The starting design is an antibody Fv directed at a glyoxalase/bleomycin resistance/dioxygenase family protein from Zooshikella.

Target sequence: MNQPDFSLHHVALTCRNLEKQQQFYEKLGFNLQRRYSDAHCSIIHMLLGSFCLEMFVFTESASPILEPKPLAQHLKQPGWQHIALKVSDLLAAREWFINEHGLIPSEIQQGRTGIQYFFIQDPEENYVEIIQA

Starting design: VH: DVQLQESGPSLVKPSQTLSLTCSVTGDSSKVPSLSWIRKFPGNRLEYMGYVLEDGSSGYNPSLKSRISITRDTSKNQYYLDLNSVTTEDTATYYCANLAPYYWGQGTLVTVSA VL: DIVLTQSPATLSVTPGNSVSLSCRASQSVSEELHWYQQKSHESPRLLIKFASRLVSGIPSRFSGSGSGTDFTLSINSVETEDFGMYFCQQRYKDLWTFGGGTKLEIK

Co-folded model of the target and the binder:
């Protein structure tokens, strides 16, 4: 039996404020590809190159009682963790986030695989990893 | 082109609250977050803290019980409140972007009886 | 807190000579060490970012080196306009801190 010809399409997340999420990822170079809206939900697809990020908001979303975890504790929680975006100059990117986004990224660290990285959080406190390969 | 300008009292009595305003004019998109920095008479610089675009703040631990940095988004104004001042709070106070590299001109505040 | 110790506190130099200013961090700041100049009656000006990257518009007689805990700002052939205060700043770990400064003065 032949394996199906899988290919990557998207990753998804549910949001509370789609407008703030869209604005944040637009500053990272994502472009709105598609939007859908009805009485129950809104959905957007945003592209960075071939990578598609699908974001939902539901009109009846309950506000869960969730406390954000520090990165180290978050990484130990089983499940999907974060997306990673690559840049050519990690120091310049970190300064760019500070100055053009007005946020404080994590410290630059070297991963166990030798890749340097830092983390930021989107407006809904999801972690986004920035790496230099 | 962006300009930052500090304003507030030049003389404050001990135990009072020092309150300063930073007004951002011109291309305010170049200052999405704002920091306060002070220079003491001995030329030492101290990063006091910041307020981010999302309204969250971070403060120097030595000041954390006495400092508040806030923003009024409708006015492009930022505020520094420093409670219970002493003569050791005499300094030139600057507002700046986060890094910083856009700086206000600075305002000298003297704390004296 | 990361403490930045600058030495010397004051450095007297004749224009045309070269100088080096030291900044030492109490713990590693990787390459997140930045240098500022402040002349009398002016706000600070960024000279060097990331230890060694010269900011656009700053004269090439300024250079920086170092990583981790030991950093140096060098001025080749000091000019009269270079006199003033020099500060290092770390942006590695929040909250960011400045060094105590080095005063560069004539003679």
């Amino acid at each position: 039996m032949n394996q199906p010809d899988f290919s990557l399409h998207h990753v998804a997340l549910t949001c509370r404020n789609l407008e703030k999420q869209q604005q944040f990822y637009e500053k990272l170079g994502f472009n709105l590809q598609r939007r859908y809206s009805d009485a129950h939900c809104s959905i957007i697809h945003m592209l960075l190159g071939s990578f598609c990020l699908e974001m939902f908001v539901f009109t009846e979303s309950a506000s869960p009682i969730l406390e954000p975890k520090p990165l180290a504790q978050h990484l130990k929680q089983p499940g999907w963790q974060h997306i990673a975006l690559k840049v050519s100059d990690l120091l310049a990117a970190r300064e760019w986030f500070i100055n053009e986004h007005g946020l404080i990224p994590s410290e630059i660290q070297q991963g166990r695989t030798g890749i340097q990285y830092f983390f930021i959080q989107d407006p809904e406190e999801n972690y986004v990893e920035i790496i230099q390969a | 082109d962006v300009q930052l300008q500090e304003s507030g009292p030049s003389l404050v009595k001990p135990s009072q609250t020092l309150s300063l305003t930073c007004s951002v004019t011109g291309d305010s998109s170049k200052v999405p977050s704002l920091s306060w920095i002070r220079k003491f008479p001995g030329n030492r610089l101290e990063y006091m803290g910041y307020v981010l675009e999302d309204g969250s703040s971070g403060y120097n631990p030595s000041l954390k019980s006495r400092i508040s940095i806030t923003r009024d988004t409708s006015k492009n104004q930022y505020y520094l409140d420093l409670n219970s001042v002493t003569t050791e709070d005499t300094a030139t106070y600057y507002c700046a972007n986060l890094a910083p590299y856009y700086w206000g001109q600075g305002t000298l505040v003297t704390v004296s009886a | 807190d990361i403490v930045l110790t600058q030495s010397p506190a004051t450095l007297s130099v004749t224009p045309g000579n070269s100088v080096s200013l030291s900044c030492r961090a109490s713990q590693s700041v990787s390459e997140e060490l930045h240098w500022y100049q402040q002349k009398s009656h002016e706000s600070p000006r960024l000279l060097i970012k990331f230890a060694s990257r010269l900011v656009s518009g700053i004269p090439s007689r300024f250079s920086g080196s170092g990583s981790g805990t030991d950093f140096t700002l060098s001025i080749n052939s000091v000019e009269t306009e270079d006199f003033g205060m020099y500060f290092c700043q770390q942006r590695y770990k929040d909250l960011w801190t400045f060094g105590g400064g080095t005063k560069l003065e004539i003679k």

All structures and binding effects described here come from computation, not measurement. Numbering runs sequentially along each chain and follows no antibody scheme.

The Fv sits over a target helix and the loop after it. On the helix, light Glu32 forms a salt bridge with target Arg94, light Lys49 and Arg91 pair with Glu95, and light Phe50 rests on Leu91 and Glu95. Light Arg53 reaches target Asp89 nearby. Heavy Pro32, Ser33, Tyr50 and Leu52 cover the target from His101 to Ile104, while heavy Leu98 and light Trp96 both lie against Ile98 and Ile104. This design is the first lead, and each variant is made from and compared with the current lead.

Problem: Light Arg53, in CDR-L2, forms a salt bridge with target Asp89. What does Arg53Ser do?

Solution: It is predicted to diminish binding sharply, and no reliable pose emerges. Serine is short and uncharged, so the lost ion pair is the likely cause.

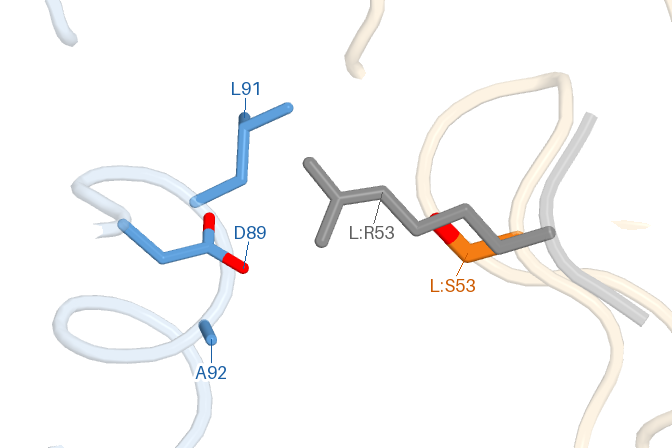
Light Arg53Ser laid onto the earlier pose near target Asp89, Leu91 and Ala92, with the old side chain gray, the new one orange and target residues blue. These views use one predicted model apiece and draw its polar contacts as dashes; the description keeps to bonds found in a majority of the models.

Problem: Heavy Ser33, in CDR-H1, touches target Gly102 and hydrogen-bonds to its backbone. Light Tyr92, in CDR-L3, lies against target Glu107. How do heavy Ser33Thr and light Tyr92Leu fare together?

Solution: The calculation strongly disfavors the pair and leaves the placement uncertain. Threonine's extra methyl might crowd the target's backbone, or leucine might replace the ring poorly; the two effects cannot be separated.

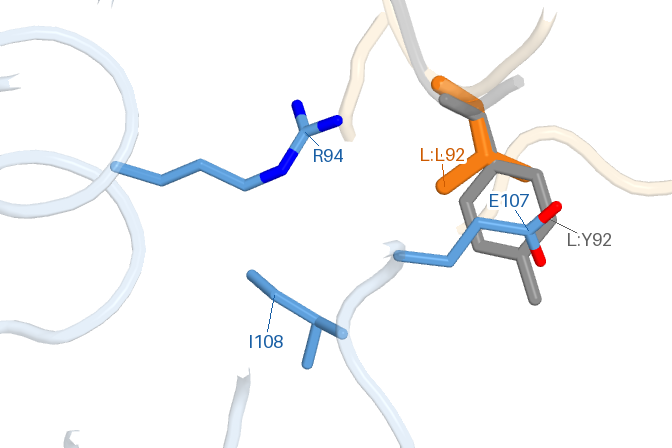
Light Tyr92Leu near target Arg94, Glu107 and Ile108.

Problem: What if light Arg53, the partner of target Asp89, takes the opposite charge through Arg53Asp?

Solution: This is predicted to be very damaging, with no dependable pose. A carboxylate facing another probably turns attraction into repulsion.

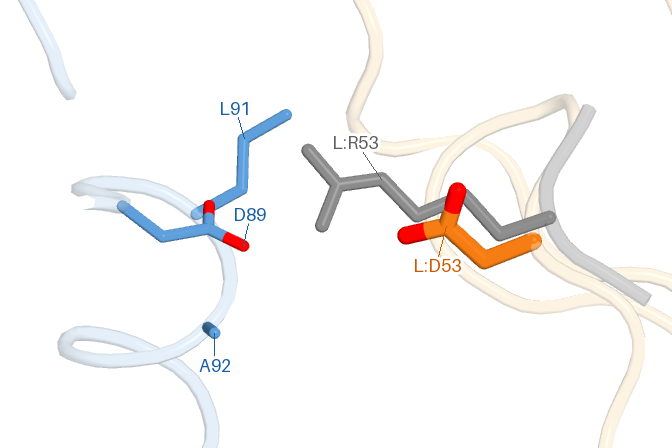
Light Arg53Asp laid onto the earlier pose near target Asp89, Leu91 and Ala92.

Problem: Neither heavy Ser56, in CDR-H2, nor light Ser30, in CDR-L1, touches the target consistently. What follows from heavy Ser56Lys with light Ser30Ile?

Solution: Together they are predicted to boost binding, and this variant becomes the current lead. Heavy Lys56 forms a salt bridge with target Glu125, and light Ile30 nestles against target Ile108. Longer side chains seem to reach partners that serine cannot, though neither substitution can claim the gain alone.

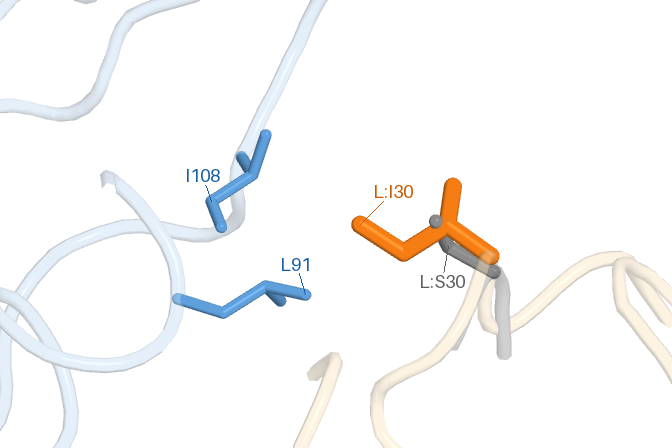
Light Ser30Ile near target Leu91 and Ile108.

Problem: In the current lead, light Tyr92 lies against target Glu107 and makes a backbone hydrogen bond to target Arg94. How does Tyr92Asp compare?

Solution: It is heavily disfavored by the calculation, which finds no convincing pose. Aspartate gives up the ring's broad surface and brings negative charge near Glu107, and either could be costly.

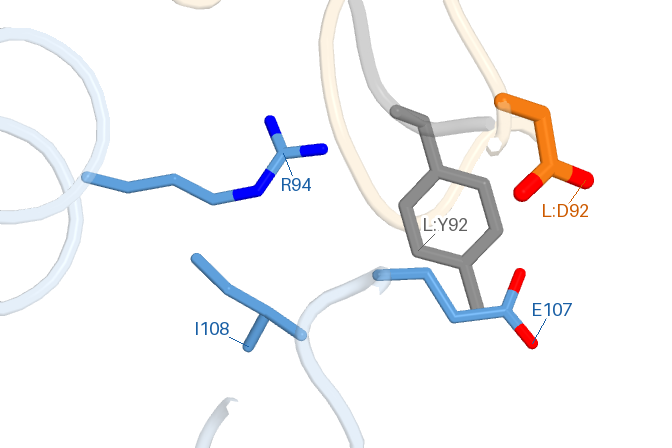
Light Tyr92Asp laid onto the earlier pose near target Arg94, Glu107 and Ile108.

Problem: Light Tyr92Glu puts a longer acid at the same spot between target Arg94 and Glu107. What is the result?

Solution: Predicted binding again falls steeply, and the pose is unresolved. Extra reach does not help, which suggests the position needs the ring's packing or rejects negative charge.

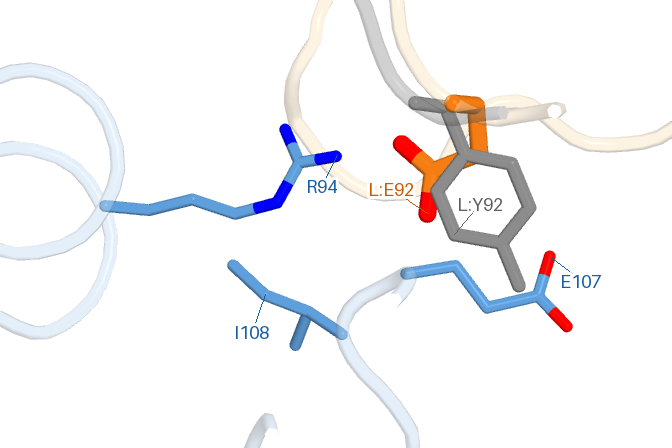
Light Tyr92Glu laid onto the earlier pose near target Arg94, Glu107 and Ile108.

Problem: Heavy Lys56 pairs with target Glu125. Heavy Tyr101, in CDR-H3, hydrogen-bonds to target Glu95 and rests on Glu95 and Asn99. What do heavy Lys56Arg and Tyr101Met do together?

Solution: They are predicted to diminish binding greatly. Heavy Arg56 only grazes target Gln121, and heavy Met101 holds no lasting contact. Keeping the charge does not keep the salt bridge, and methionine lacks both ring and hydroxyl. Either loss could be responsible.

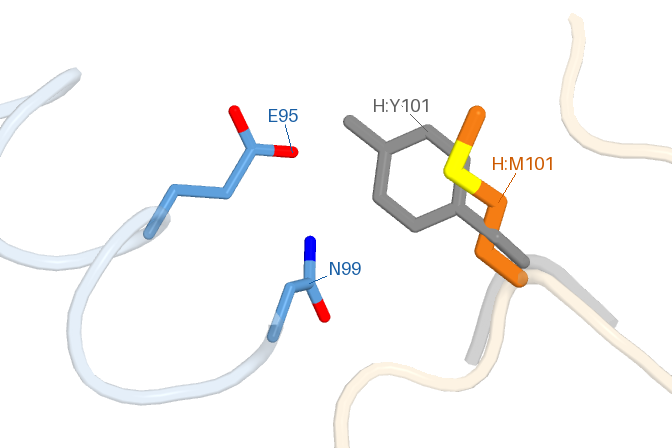
Heavy Tyr101Met near target Glu95 and Asn99.

Problem: Light Arg53Leu offers target Asp89 a hydrophobic neighbor in place of its salt-bridge partner. How does it fare?

Solution: The calculation strongly disfavors it and cannot place the Fv with confidence. Small polar, acidic and hydrophobic replacements all lose heavily here, pointing to arginine's long, positive side chain as the feature that matters.

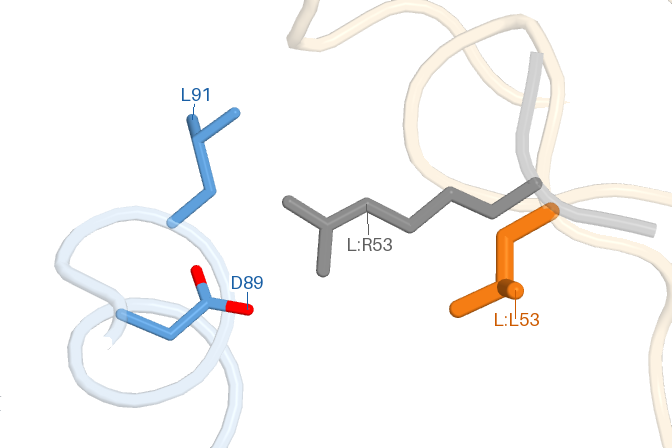
Light Arg53Leu near target Asp89 and Leu91.

Problem: Heavy Asp54, in CDR-H2, has no regular contact with the target. What does Asp54Asn do?

Solution: It is predicted to be advantageous and is carried into the current lead. Asparagine makes no steady contact either, so contacts do not explain the gain. Shedding a negative charge may suit this acid-rich target surface.

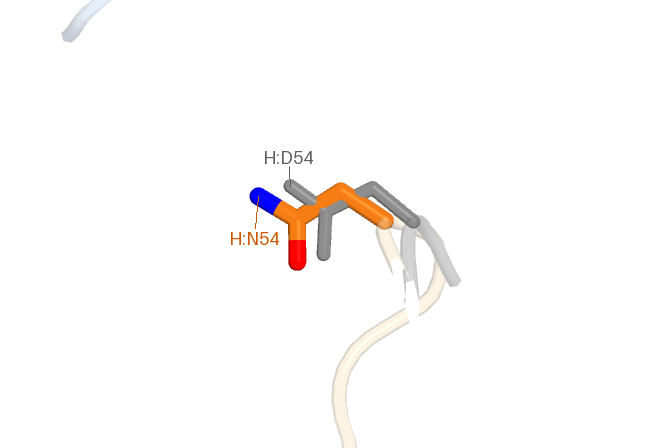
Heavy Asp54Asn, with no target residue close enough to be drawn.

Problem: Light Arg91, in CDR-L3, forms a salt bridge with target Glu95 and a backbone hydrogen bond to target Arg94. What happens with Arg91Asn?

Solution: A large drop in binding is predicted, with no trustworthy pose. Asparagine could in principle keep a backbone bond, so the missing charge and reach toward Glu95 are the likelier explanation.

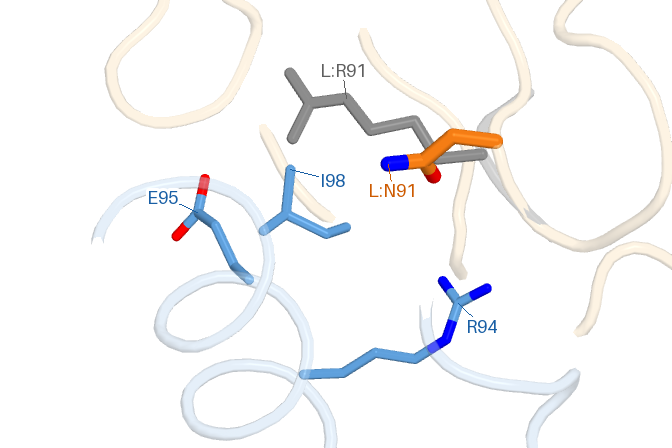
Light Arg91Asn laid onto the earlier pose near target Arg94, Glu95 and Ile98.

Problem: Heavy Leu98, in CDR-H3, sits against target Ile98 and Gly102. What is the effect of the similarly sized Leu98Asn?

Solution: It is predicted to be severely damaging. Asparagine merely brushes target Ile98, Asn99 and Ile104, and heavy Ser33 loses its hydrogen bond to Gly102. A polar amide apparently fits this hydrophobic patch poorly and loosens the neighboring contact.

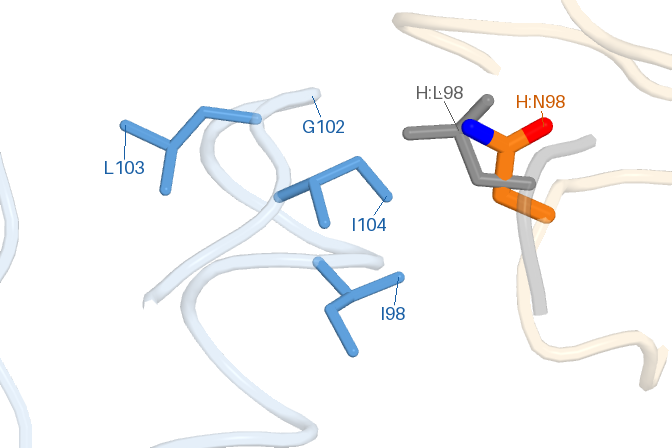
Heavy Leu98Asn near target Ile98, Gly102, Leu103 and Ile104.

Problem: Heavy Glu53, in CDR-H2, makes only glancing contact with target His101 and Gly102. How does Glu53Tyr compare?

Solution: The calculation favors it, making it the current lead. Tyrosine settles against target His101 and Leu103, and elsewhere light Lys49 gains packing against Glu95. The ring probably covers this surface better than a carboxylate does, and removing another negative charge may help.

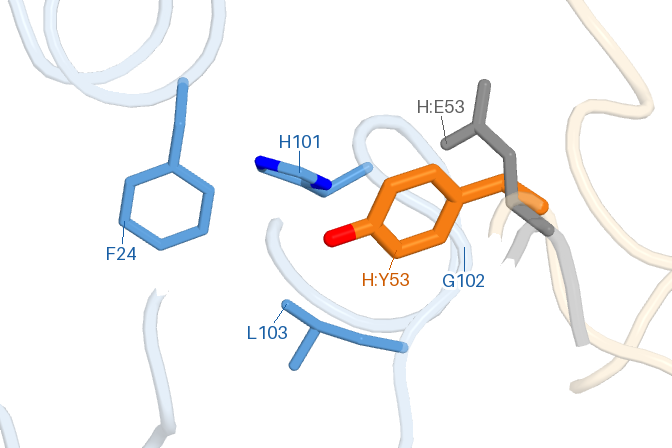
Heavy Glu53Tyr near target Phe24, His101, Gly102 and Leu103.

Problem: Heavy Tyr101 hydrogen-bonds to target Glu95 and also touches Asn99, while light Lys49, a framework residue, lies against Glu95 and forms a salt bridge with it. What comes of heavy Tyr101Phe with light Lys49Asp?

Solution: The pair is predicted to diminish binding drastically, leaving the pose in doubt. Phenylalanine removes the hydroxyl, and aspartate sets a like charge beside Glu95. Both plausibly hurt, but their shares are unknown.

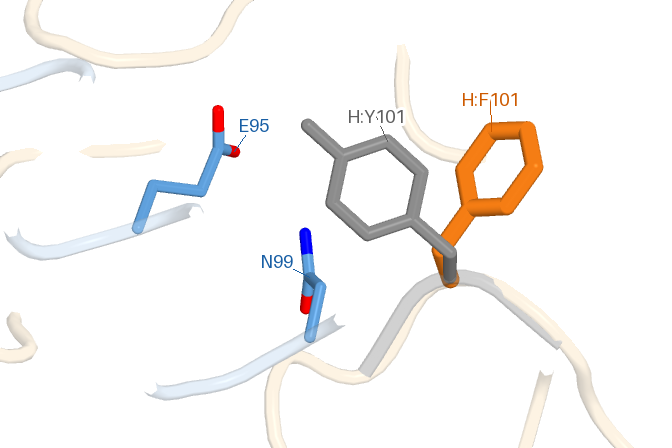
Heavy Tyr101Phe laid onto the earlier pose near target Glu95 and Asn99.

Problem: Heavy Ser33 still touches target Gly102 and hydrogen-bonds to its backbone. What does Ser33Ala do?

Solution: It is predicted to boost binding and joins the current lead. Alanine gives up the hydrogen bond but stays against Gly102. Heavy Pro32 gains contact with target Asn99 and Glu100, and heavy Leu52 with Leu103. A smaller side chain may let the surfaces close more snugly, outweighing the lost bond.

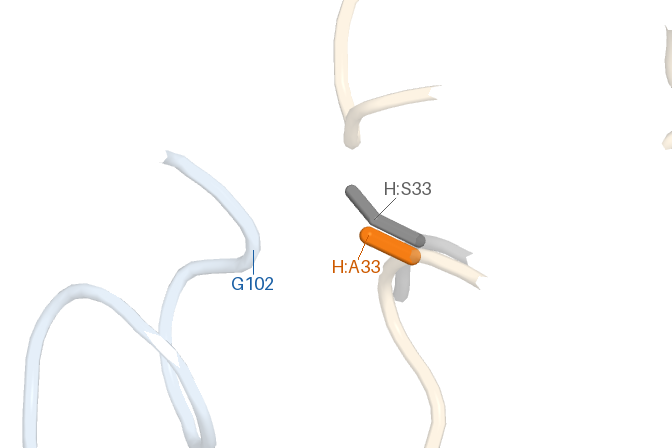
Heavy Ser33Ala beside target Gly102.

Problem: Heavy Ser28, in CDR-H1, makes no persistent target contact. What about Ser28Pro?

Solution: It is predicted to be tolerated, with essentially no change, so the current lead stands. Proline also stays clear of the target, and the loop seems to accept its rigidity without benefit.

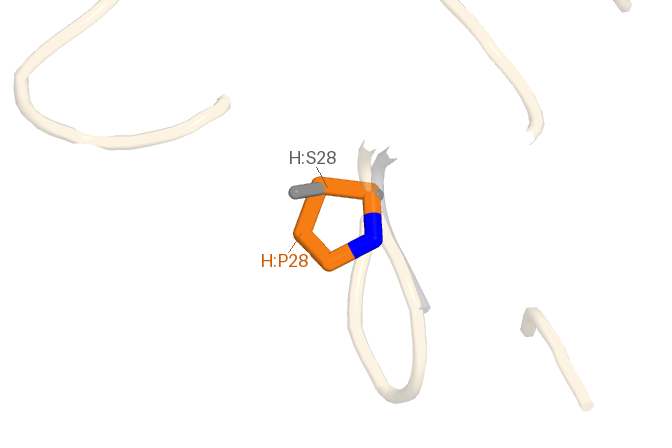
Heavy Ser28Pro, with no target residue close enough to be drawn.

The best design overall carries heavy Ser33Ala, Glu53Tyr, Asp54Asn and Ser56Lys, plus light Ser30Ile. The calculation favors it over the start by a wide margin and models its interface with confidence.

Final design: VH: DVQLQESGPSLVKPSQTLSLTCSVTGDSSKVPALSWIRKFPGNRLEYMGYVLYNGKSGYNPSLKSRISITRDTSKNQYYLDLNSVTTEDTATYYCANLAPYYWGQGTLVTVSA VL: DIVLTQSPATLSVTPGNSVSLSCRASQSVIEELHWYQQKSHESPRLLIKFASRLVSGIPSRFSGSGSGTDFTLSINSVETEDFGMYFCQQRYKDLWTFGGGTKLEIK

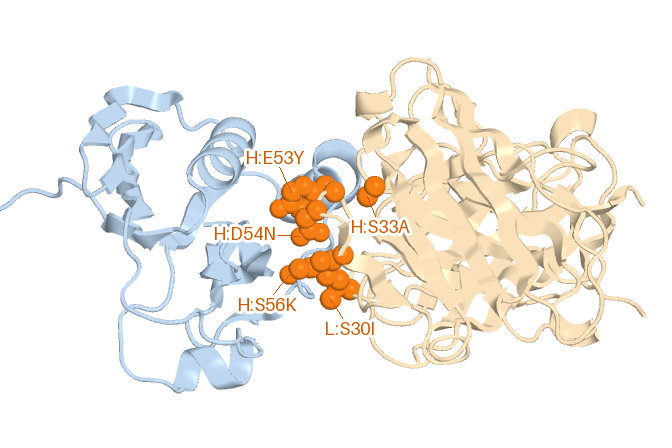
The whole final complex, with the target pale blue, the binder pale orange and side chains that differ from the start as orange spheres.

Against this target, the predictions favor long, positive side chains facing its acids: light Arg53 at Asp89 and light Arg91 at Glu95. Light Lys49 and heavy Tyr101 also engage Glu95, and heavy Lys56 reaches Glu125, although these three are tested only in pairs of substitutions.

They also favor close packing from target Ile98 to Ile108. That means hydrophobic heavy Leu98 against Ile98, small heavy Ala33 against Gly102, aromatic heavy Tyr53 over His101 and Leu103, and the ring of light Tyr92 on Glu107. Light Ile30 on Ile108 may add to this, and neutral asparagine is preferred to aspartate at heavy position 54.

The predictions argue against acids facing Asp89 or Glu107, short replacements for the salt-bridging arginines, and a polar amide at heavy position 98. They also suggest that a hydrogen bond can be worth giving up when the surrounding surfaces then fit more closely.